# Substitutions in a nanobody directed at an NTF2 family protein

The target is a nuclear transport factor 2 (NTF2) family protein from the Terrabacteria group. Its site spans several strands and their adjoining loops, mixing aromatic, aliphatic and acidic side chains.

Target sequence: MGSRSEDVDAVTEVATEYFQAWFAGDGDRMRAVLHPALAKRTRAAPGTHSLALHEDPVETLVADTAGGEGTGFVPWQEVTVLDVVRDIATVKVHSEPFDEYLHLARFADGWLIVNALYLTAE

Starting nanobody (VHH): QVQLQESGGGLVQAGGSLRLSCVASGRTSDPRGMVWFRQAPGKERKFVAAIVNEQILYAESVKGRFTISRDNAKNTVHLQMNSLKPEDTAVYYCHSFGRRDYESYWGKGTQVTVSS

The two are predicted to dock like this:
């Protein structure tokens, strides 16, 4: 179990790599920071009465990344670790195209992203 | 409301230099980021260089040749382009985004043509 300062650094690195992989169009780097059972989602129809969610499972996100969907944006993000409690963490990431709230968990080989809830920038 | 106007494009021979400027006007916001993008014919718009807060970022293809700078007194961003290559030929767009989430503005673009 690392110190809180070490854990904050580790989750910051994972969240940074998550966005940098997207911007680079690097599907292998993207896969490396995600839990296989990732729950990534956003509202499908914001501004309406719909409760529908759009979901991005790992394979979709990795394929979209490798397809270059992120390569046209400023490769910049701002990471804020909101909390770390033993082996789980909550992180906020702001970038030009997205605002995301991430949940990370520590596993034997390091921290992985297990949930993401995001907004697209207008 | 912010309006962005690019200038400084033109025709130049390979190895030459150009300096682009982007002037922001209108009711002030304090933009978080000022960015240059370019779009070659038939291609997607691609990131070139940015100043976001105080961080400067470059696309790998222009690193070492292009320099972005900001003149806050005139709300102006410059892109000094040296050692130009034919593959730098594109319309160059100025883009800004603010500290408020919804403020995103684009200029109309300025053509840069680099002849071999």
């Amino acid at each position: 179990m690392g110190s809180r300062s070490e854990d904050v650094d580790a989750v910051t690195e994972v969240a940074t790599e998550y966005f940098q992989a997207w911007f680079a169009g690097d599907g292998d780097r993207m896969r490396a920071v995600l839990h296989p059972a990732l729950a990534k989602r956003t509202r499908a129809a914001p501004g309406t009465h719909s409760l529908a969610l759009h979901e991005d499972p790992v394979e979709t996100l990795v394929a979209d990344t490798a397809g270059g969907e992120g390569t046209g944006f400023v490769p910049w993000q701002e990471v804020t670790v909101l909390d770390v409690v033993r082996d789980i963490a909550t992180v906020k990431v702001h970038s030009e195209p997205f605002d995301e709230y991430l949940h990370l968990a520590r596993f034997a080989d390091g921290w992985l992203i297990v949930n993401a809830l995001y907004l697209t920038a207008e | 409301q912010v309006q962005l106007q690019e200038s400084g494009g033109g025709l130049v021979q390979a190895g030459g230099s150009l300096r682009l400027s982007c002037v922001a006007s209108g009711r002030t916001s304090d933009p978080r980021g000022m960015v240059w993008f370019r779009q070659a014919p038939g291609k997607e718009r691609k990131f070139v260089a940015a100043i976001v807060n105080e961080q400067i970022l470059y696309a790998e293809s222009v690193k070492g040749r292009f320099t972005i700078s900001r003149d806050n007194a005139k709300n102006t961003v410059h892109l000094q382009m040296n050692s130009l290559k034919p593959e730098d030929t594109a319309v160059y767009y100025c883009h800004s985004f603010g500290r408020r989430d919804y403020e995103s503005y684009w200029g109309k673009g300025t053509q840069v043509t680099v002849s071999s």

All structures and binding outcomes here are computational predictions, not measurements. Numbering is sequential along each chain and follows no antibody scheme. Each design is built on and compared with the template, the best sequence so far.

## 1. R32P+V52T

Introducing R32P+V52T decreases the binder's predicted affinity. In the template, CDR1 Arg32 and CDR2 Val52 both rest against target Trp76, and Arg32 also forms a salt bridge with target Glu78 and a hydrogen bond to His94. The variant cannot be placed reliably. Proline lacks arginine's polar group and threonine makes a nonpolar contact more polar, so either could be responsible.

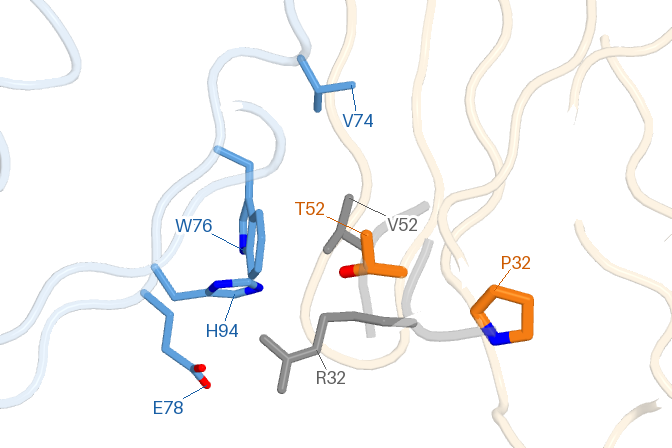
R32P+V52T is overlaid on the earlier pose, with old side chains gray, new ones orange, and target Val74, Trp76, Glu78 and His94 blue. Here and below, any dashes link polar atoms that lie close in one sampled model; some don't hold up in repeat predictions, and the text doesn't count them.

## 2. H95A

With H95A in place, the target is predicted to be engaged worse than by the template. CDR3 His95 hydrogen-bonds to target Glu96, which alanine's methyl group cannot do. Losing this partner for the carboxylate is a plausible cause, although the variant yields no dependable pose.

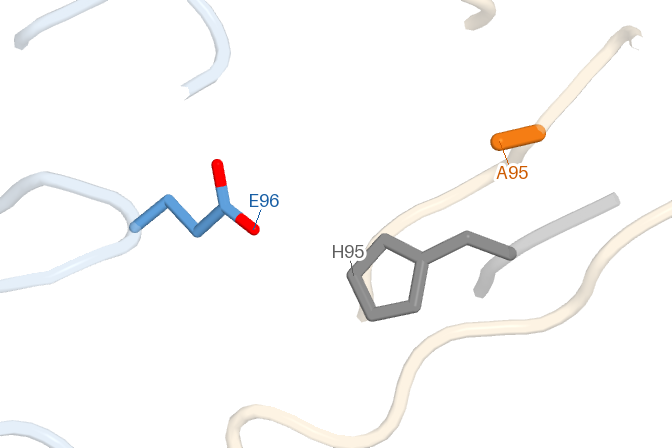
H95A is shown beside target Glu96.

## 3. R32W

Predicted binding after R32W remains comparable, and the substitution is not kept. Binder Trp32 still contacts target Trp76 but gives up arginine's bonds to Glu78 and His94. The binder shifts: its Phe37 reaches target Phe73, and its Arg99 gains a backbone hydrogen bond to target His94. One like-charge pairing disappears (binder Asp101, target Asp99) as another appears (binder Arg100, target Lys92). Gains and losses seem to cancel.

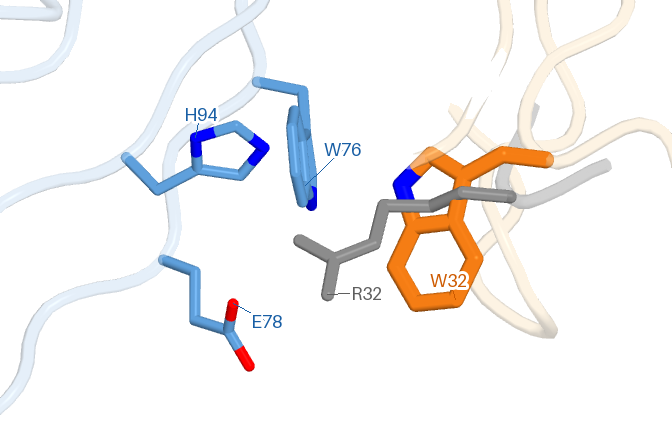
R32W is shown with target Trp76, Glu78 and His94.

## 4. R32I+D101N

For R32I+D101N, the computed verdict is greatly improved binding, and this design becomes the template. Binder Ile32 preserves the contact with target Trp76. In CDR3, Asp101 lies near target Asp99, whereas the neutral Asn101 settles against target Glu122. Binder Arg99 takes over the salt bridge to target Glu78, binder Gly98 makes a backbone hydrogen bond to target His94, and framework Phe37 meets target Glu96. Relief of charge repulsion probably helps, but neither substitution is tested alone.

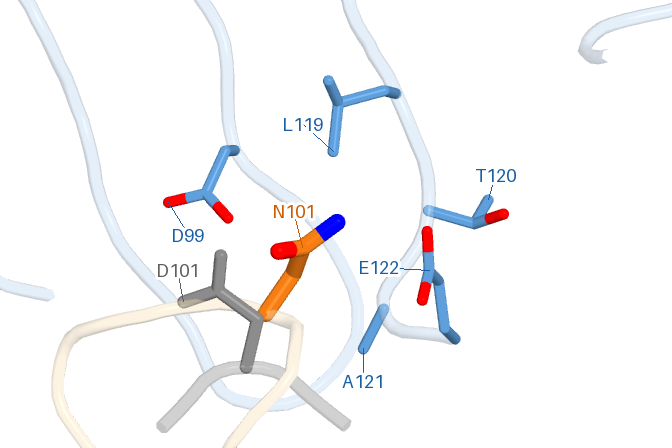
D101N is shown with target Asp99 and Leu119 through Glu122.

## 5. N101D+E103R

Introducing N101D+E103R sharply decreases predicted affinity. In the template's CDR3, Asn101 lies against target Glu122, while Glu103 has no lasting target contact. No trustworthy pose emerges for the variant. Restoring a negative charge near target Asp99 and Glu122 could explain the loss, though Arg103 may also contribute.

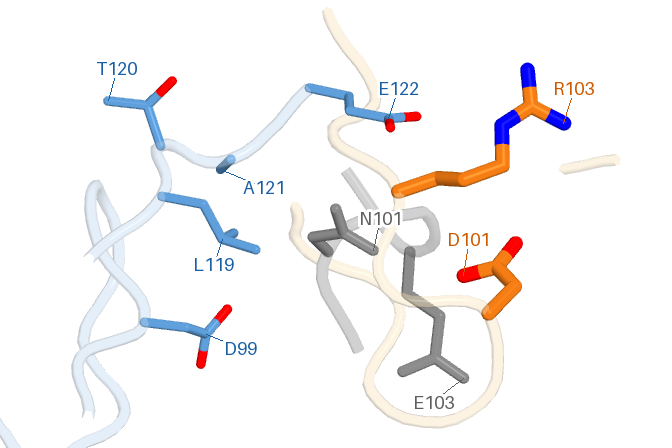
N101D+E103R is overlaid on the earlier pose near target Asp99 and Leu119 through Glu122.

## 6. V52I+S104L

With V52I+S104L in place, modelled engagement is worse than the template's. Binder Ile52 contacts target Trp76 as valine does. In CDR3, Ser104 only grazes target Glu122, whereas Leu104 leans on target Ala121. Both larger side chains find partners, so the contacts do not explain the decline.

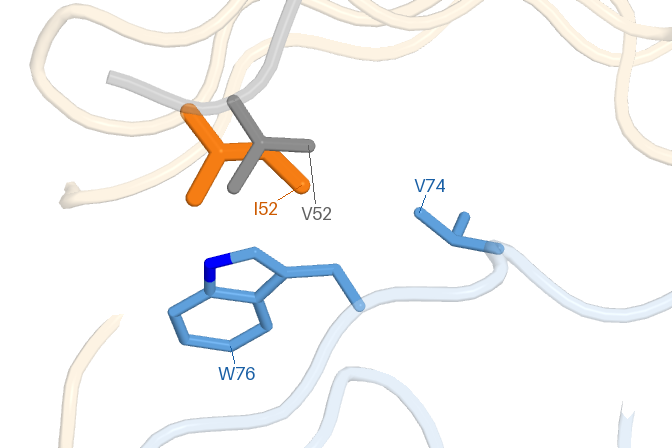
V52I is shown with target Val74 and Trp76.

## 7. G98D

Predicted binding after G98D deteriorates severely. CDR3 Gly98 forms a backbone hydrogen bond to target His94, and the aspartate variant has no reliable placement. Glycine permits backbone conformations that other residues disfavor, so a side chain may distort the loop. Added negative charge may also suit this acidic site poorly.

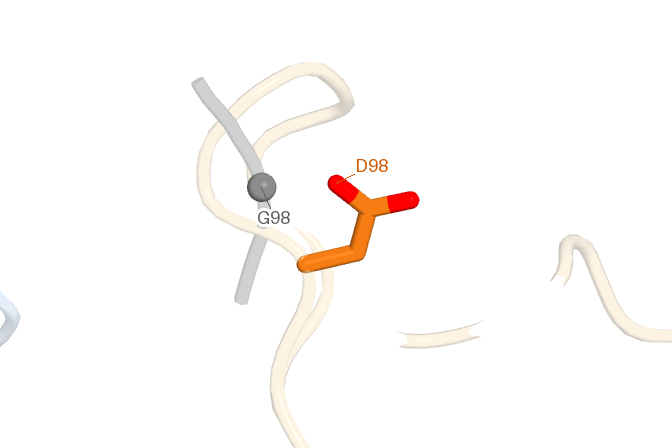
G98D is shown with no target residue near enough to draw.

## 8. G98S+R99L

For G98S+R99L, the computed verdict is weaker binding. Binder Ser98 loses glycine's bond to target His94. Leu99 supplies a backbone bond there instead and touches target Trp76, but cannot keep arginine's salt bridge to Glu78. The pose shifts, bringing binder Gln55 and Leu57 to target Trp76 and binder Tyr102 to target Asp99. Meanwhile, binder Ile32, Phe37 and Phe47 lose contacts with target Trp76, Glu96 and Gly72, respectively. The new contacts apparently fail to compensate.

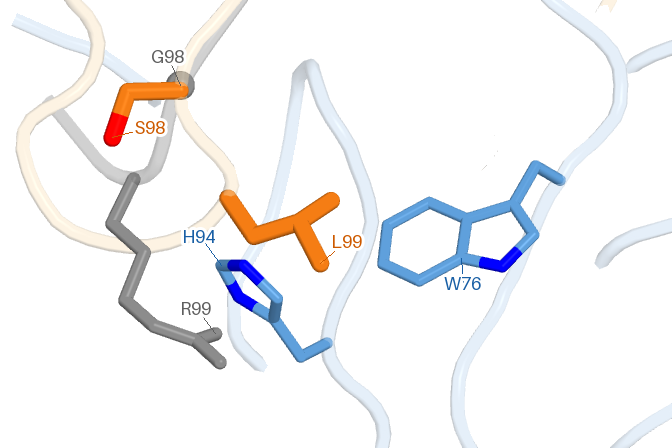
G98S+R99L is shown near target Trp76 and His94, with the old binder overlaid on the new pose.

## 9. Q55Y+L57M

Introducing Q55Y+L57M lowers predicted affinity. In CDR2, Gln55 brushes target Trp76, while Tyr55 finds no stable partner. The flexible Met57 extends leucine's contact with target Pro75 to Val74 and Trp76. Broader contact thus accompanies a poorer outcome, and the cause is unclear.

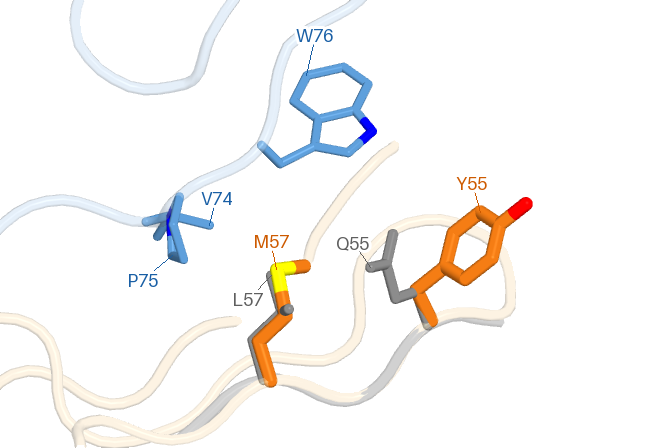
Q55Y+L57M is shown with target Val74, Pro75 and Trp76.

## 10. V52H

With V52H in place, the target is predicted to be engaged far worse than by the template. CDR2 Val52 offers a compact nonpolar surface to target Trp76. Histidine is larger and more polar and probably fits poorly beside the indole ring, though there is no dependable pose to confirm this.

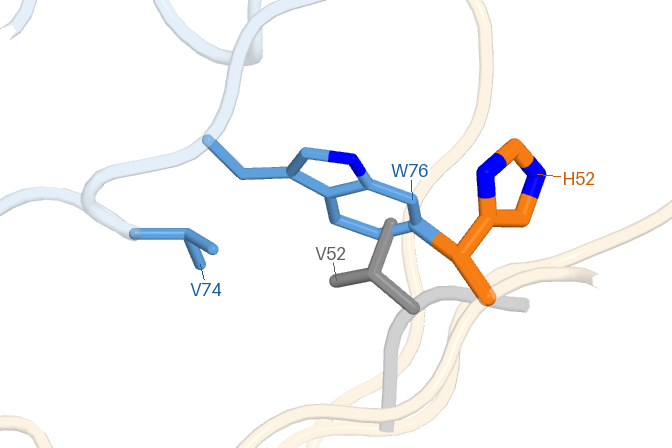
V52H is shown with target Val74 and Trp76.

## 11. G98Y

Modelled binding after G98Y deteriorates greatly. Binder Tyr98 loses the backbone bond to target His94 and makes no persistent contact. Framework Phe37 leaves target Glu96, and framework Phe47 leaves target Gly72 and Phe73, although binder Leu57 and Tyr102 gain contacts with target Trp76 and Ala121, respectively. Since neutral tyrosine is costly like aspartate, limited space or backbone geometry is a likelier explanation than charge alone.

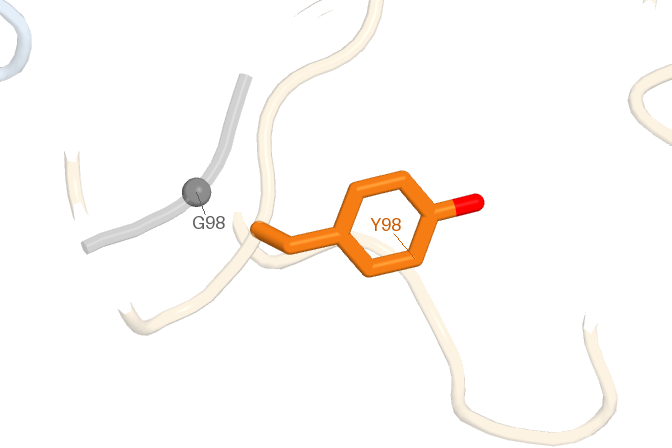
G98Y is shown with the old binder overlaid on the new pose and no target residue near enough to draw.

## 12. S104H

For S104H, the computed verdict is improved binding, and the substitution joins R32I+D101N in the template. Whereas CDR3 Ser104 scarcely reaches target Glu122, His104 lies against target Glu96 and Ala121. The imidazole ring may suit this mixed surface by combining reach with polarity. Leucine in design 6 reaches only Ala121, although V52I complicates that comparison.

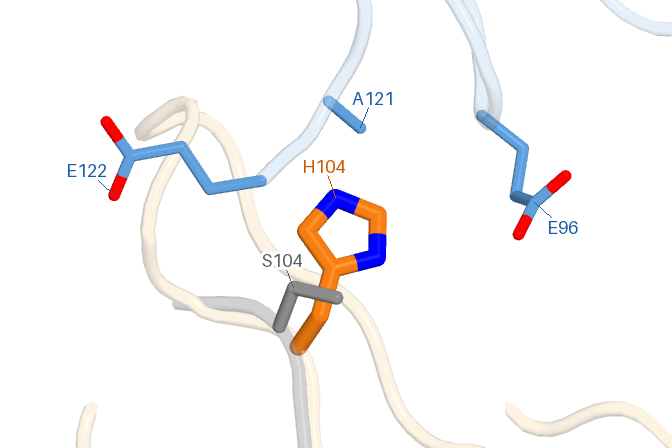
S104H is shown with target Glu96, Ala121 and Glu122.

## 13. L57I+G98A

Introducing L57I+G98A greatly reduces predicted affinity. Binder Ile57 contacts target Trp76 in place of Pro75, and Ala98 loses the backbone bond to target His94. As the pose shifts, binder Phe37 parts from target Val74, and binder Asn101 from target Leu119 and Thr120. Even a methyl group at position 98 may disturb CDR3, but L57I could share the responsibility.

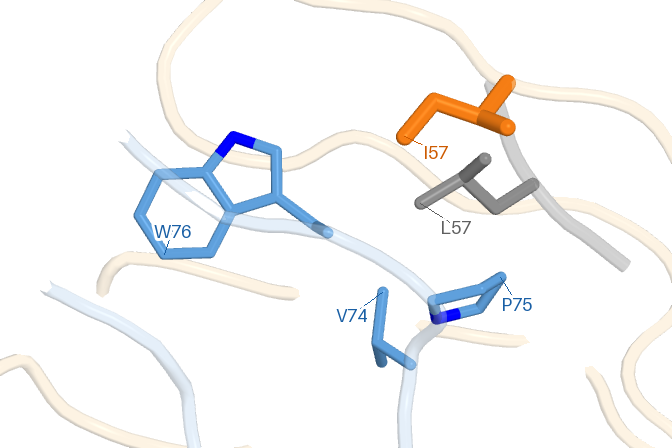
L57I is shown with target Val74, Pro75 and Trp76.

## 14. F97Y+N101Y

With F97Y+N101Y in place, modelled engagement is far worse than the template's. CDR3 Tyr97 keeps phenylalanine's contacts with target Trp76 and Glu96. In the current template, Asn101 rests on target Leu119 and Ala121 and hydrogen-bonds to the backbone of Thr120 and Glu122. Tyr101 retains only the Leu119 contact, and binder His104 leaves target Glu96. The lost bonds may matter, but this design cannot separate the two substitutions.

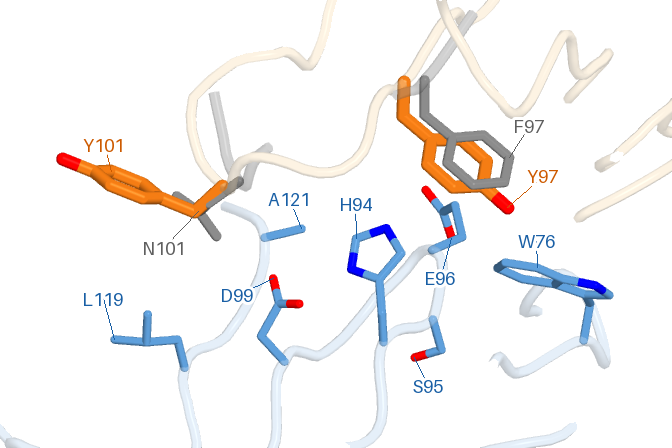
F97Y+N101Y is shown with target residues including Trp76, Glu96, Leu119 and Ala121.

## 15. F97Y

Predicted binding after F97Y alone deteriorates severely. Binder Tyr97 touches target Glu96 but no longer Trp76. Binder Ala50 gains a contact with target Val74 as Phe37 loses one, and binder Asn101 loses its backbone-to-backbone bond with target Glu122. The added hydroxyl appears hard to accommodate, and it could by itself account for the drop in design 14.

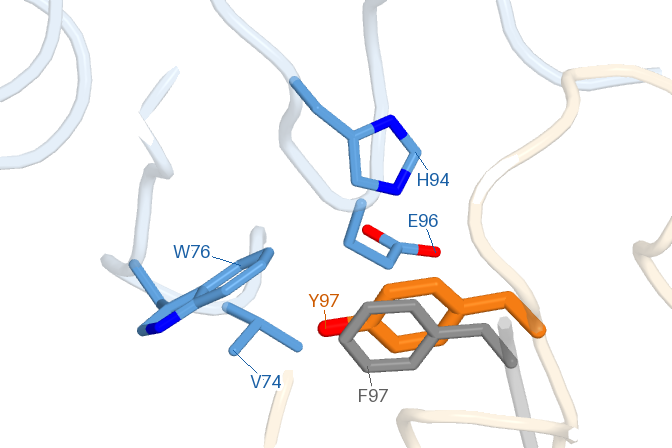
F97Y is shown with target Val74, Trp76, His94 and Glu96.

## 16. F97Y+H104N

For F97Y+H104N, the computed verdict is much weaker binding. Binder Tyr97 retains both target Trp76 and Glu96, so losing Trp76 cannot be the general explanation for tyrosine's cost. The smaller Asn104 replaces histidine's packing with glancing contacts to target Glu96, Ala121 and Glu122. Binder Asn101 also loses interactions with target Leu119, Thr120 and Glu122. Every Tyr97 design loosens contact with this terminal segment, which suggests a disturbance transmitted along CDR3.

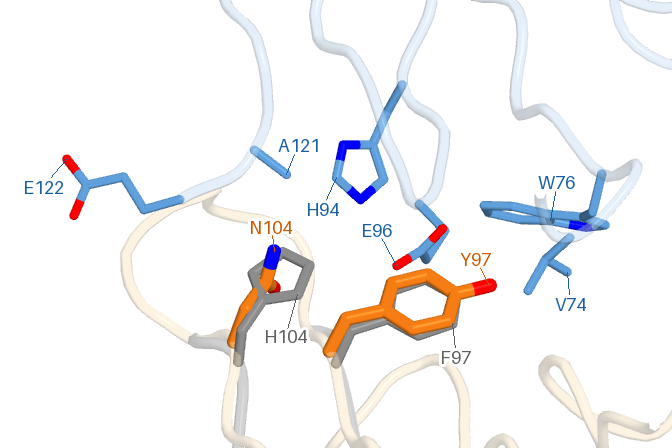
F97Y+H104N is shown with target residues including Trp76, Glu96, Ala121 and Glu122.

## 17. R99G+N101D

Introducing R99G+N101D decreases predicted affinity. In CDR3, Gly99 forfeits the salt bridge to target Glu78, and Asp101 keeps none of asparagine's contacts with target Leu119 through Glu122. Binder Tyr102 gains a contact with target His94. Both substitutions make the loop more negative opposite an acidic surface, which plausibly contributes, but their individual effects are unresolved.

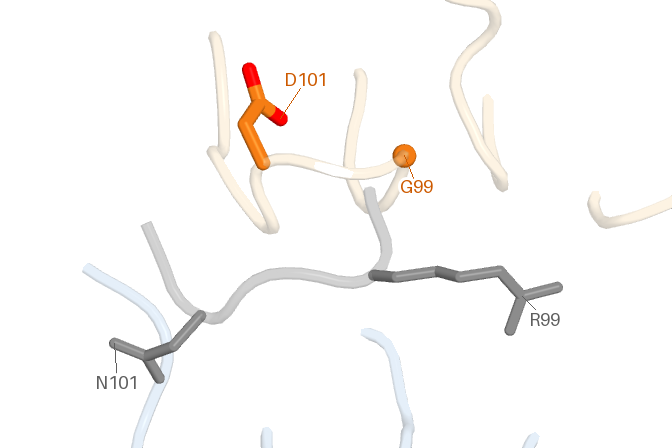
R99G+N101D is shown with the old binder overlaid on the new pose and no target residue near enough to draw.

## The resulting binder

The best sequence overall is design 12, which carries R32I+D101N+S104H. It is predicted to bind far better than the starting nanobody, and its interface is modelled with confidence.

Final sequence: QVQLQESGGGLVQAGGSLRLSCVASGRTSDPIGMVWFRQAPGKERKFVAAIVNEQILYAESVKGRFTISRDNAKNTVHLQMNSLKPEDTAVYYCHSFGRRNYEHYWGKGTQVTVSS

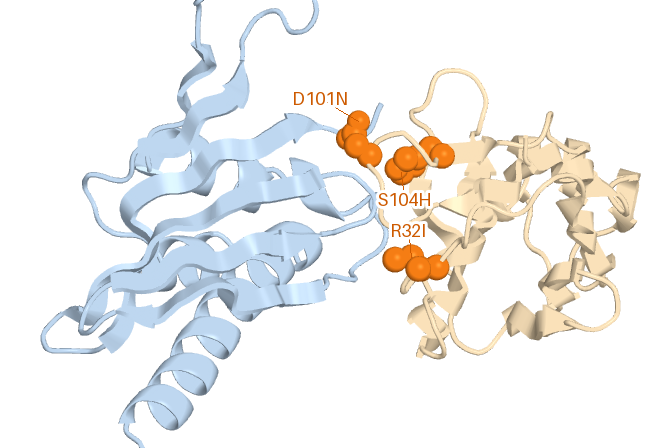
The final complex shows the target in pale blue and the binder in pale orange, with the side chains of R32I+D101N+S104H as orange spheres.

## What the predictions favor

The predictions favor a nonpolar face against the target loop from Phe73 to Trp76. Binder Ile32, Val52 and Phe97 surround target Trp76, while binder Val35, Phe37, Phe47 and Leu57 cover the rest of that stretch. Position 32 accepts varied side chains, but position 52 does best with compact valine and position 97 with a ring lacking a hydroxyl.

Against the polar part of the site, they favor specific CDR3 residues: His95 and His104 at target Glu96, Gly98 for the backbone bond to target His94, a positive Arg99 opposite target Glu78, and a neutral Asn101 that bonds to the target's terminal backbone. Evidence for positions 99 and 101 comes only from paired substitutions.

They disfavor every side chain tried at binder position 98, as well as Tyr97, His52 and Ala95, and they suggest keeping negative charge away from target Asp99. Extra nonpolar contact is not itself a sign of better predicted binding, especially when it comes at the expense of the hydrogen bonds made by CDR3.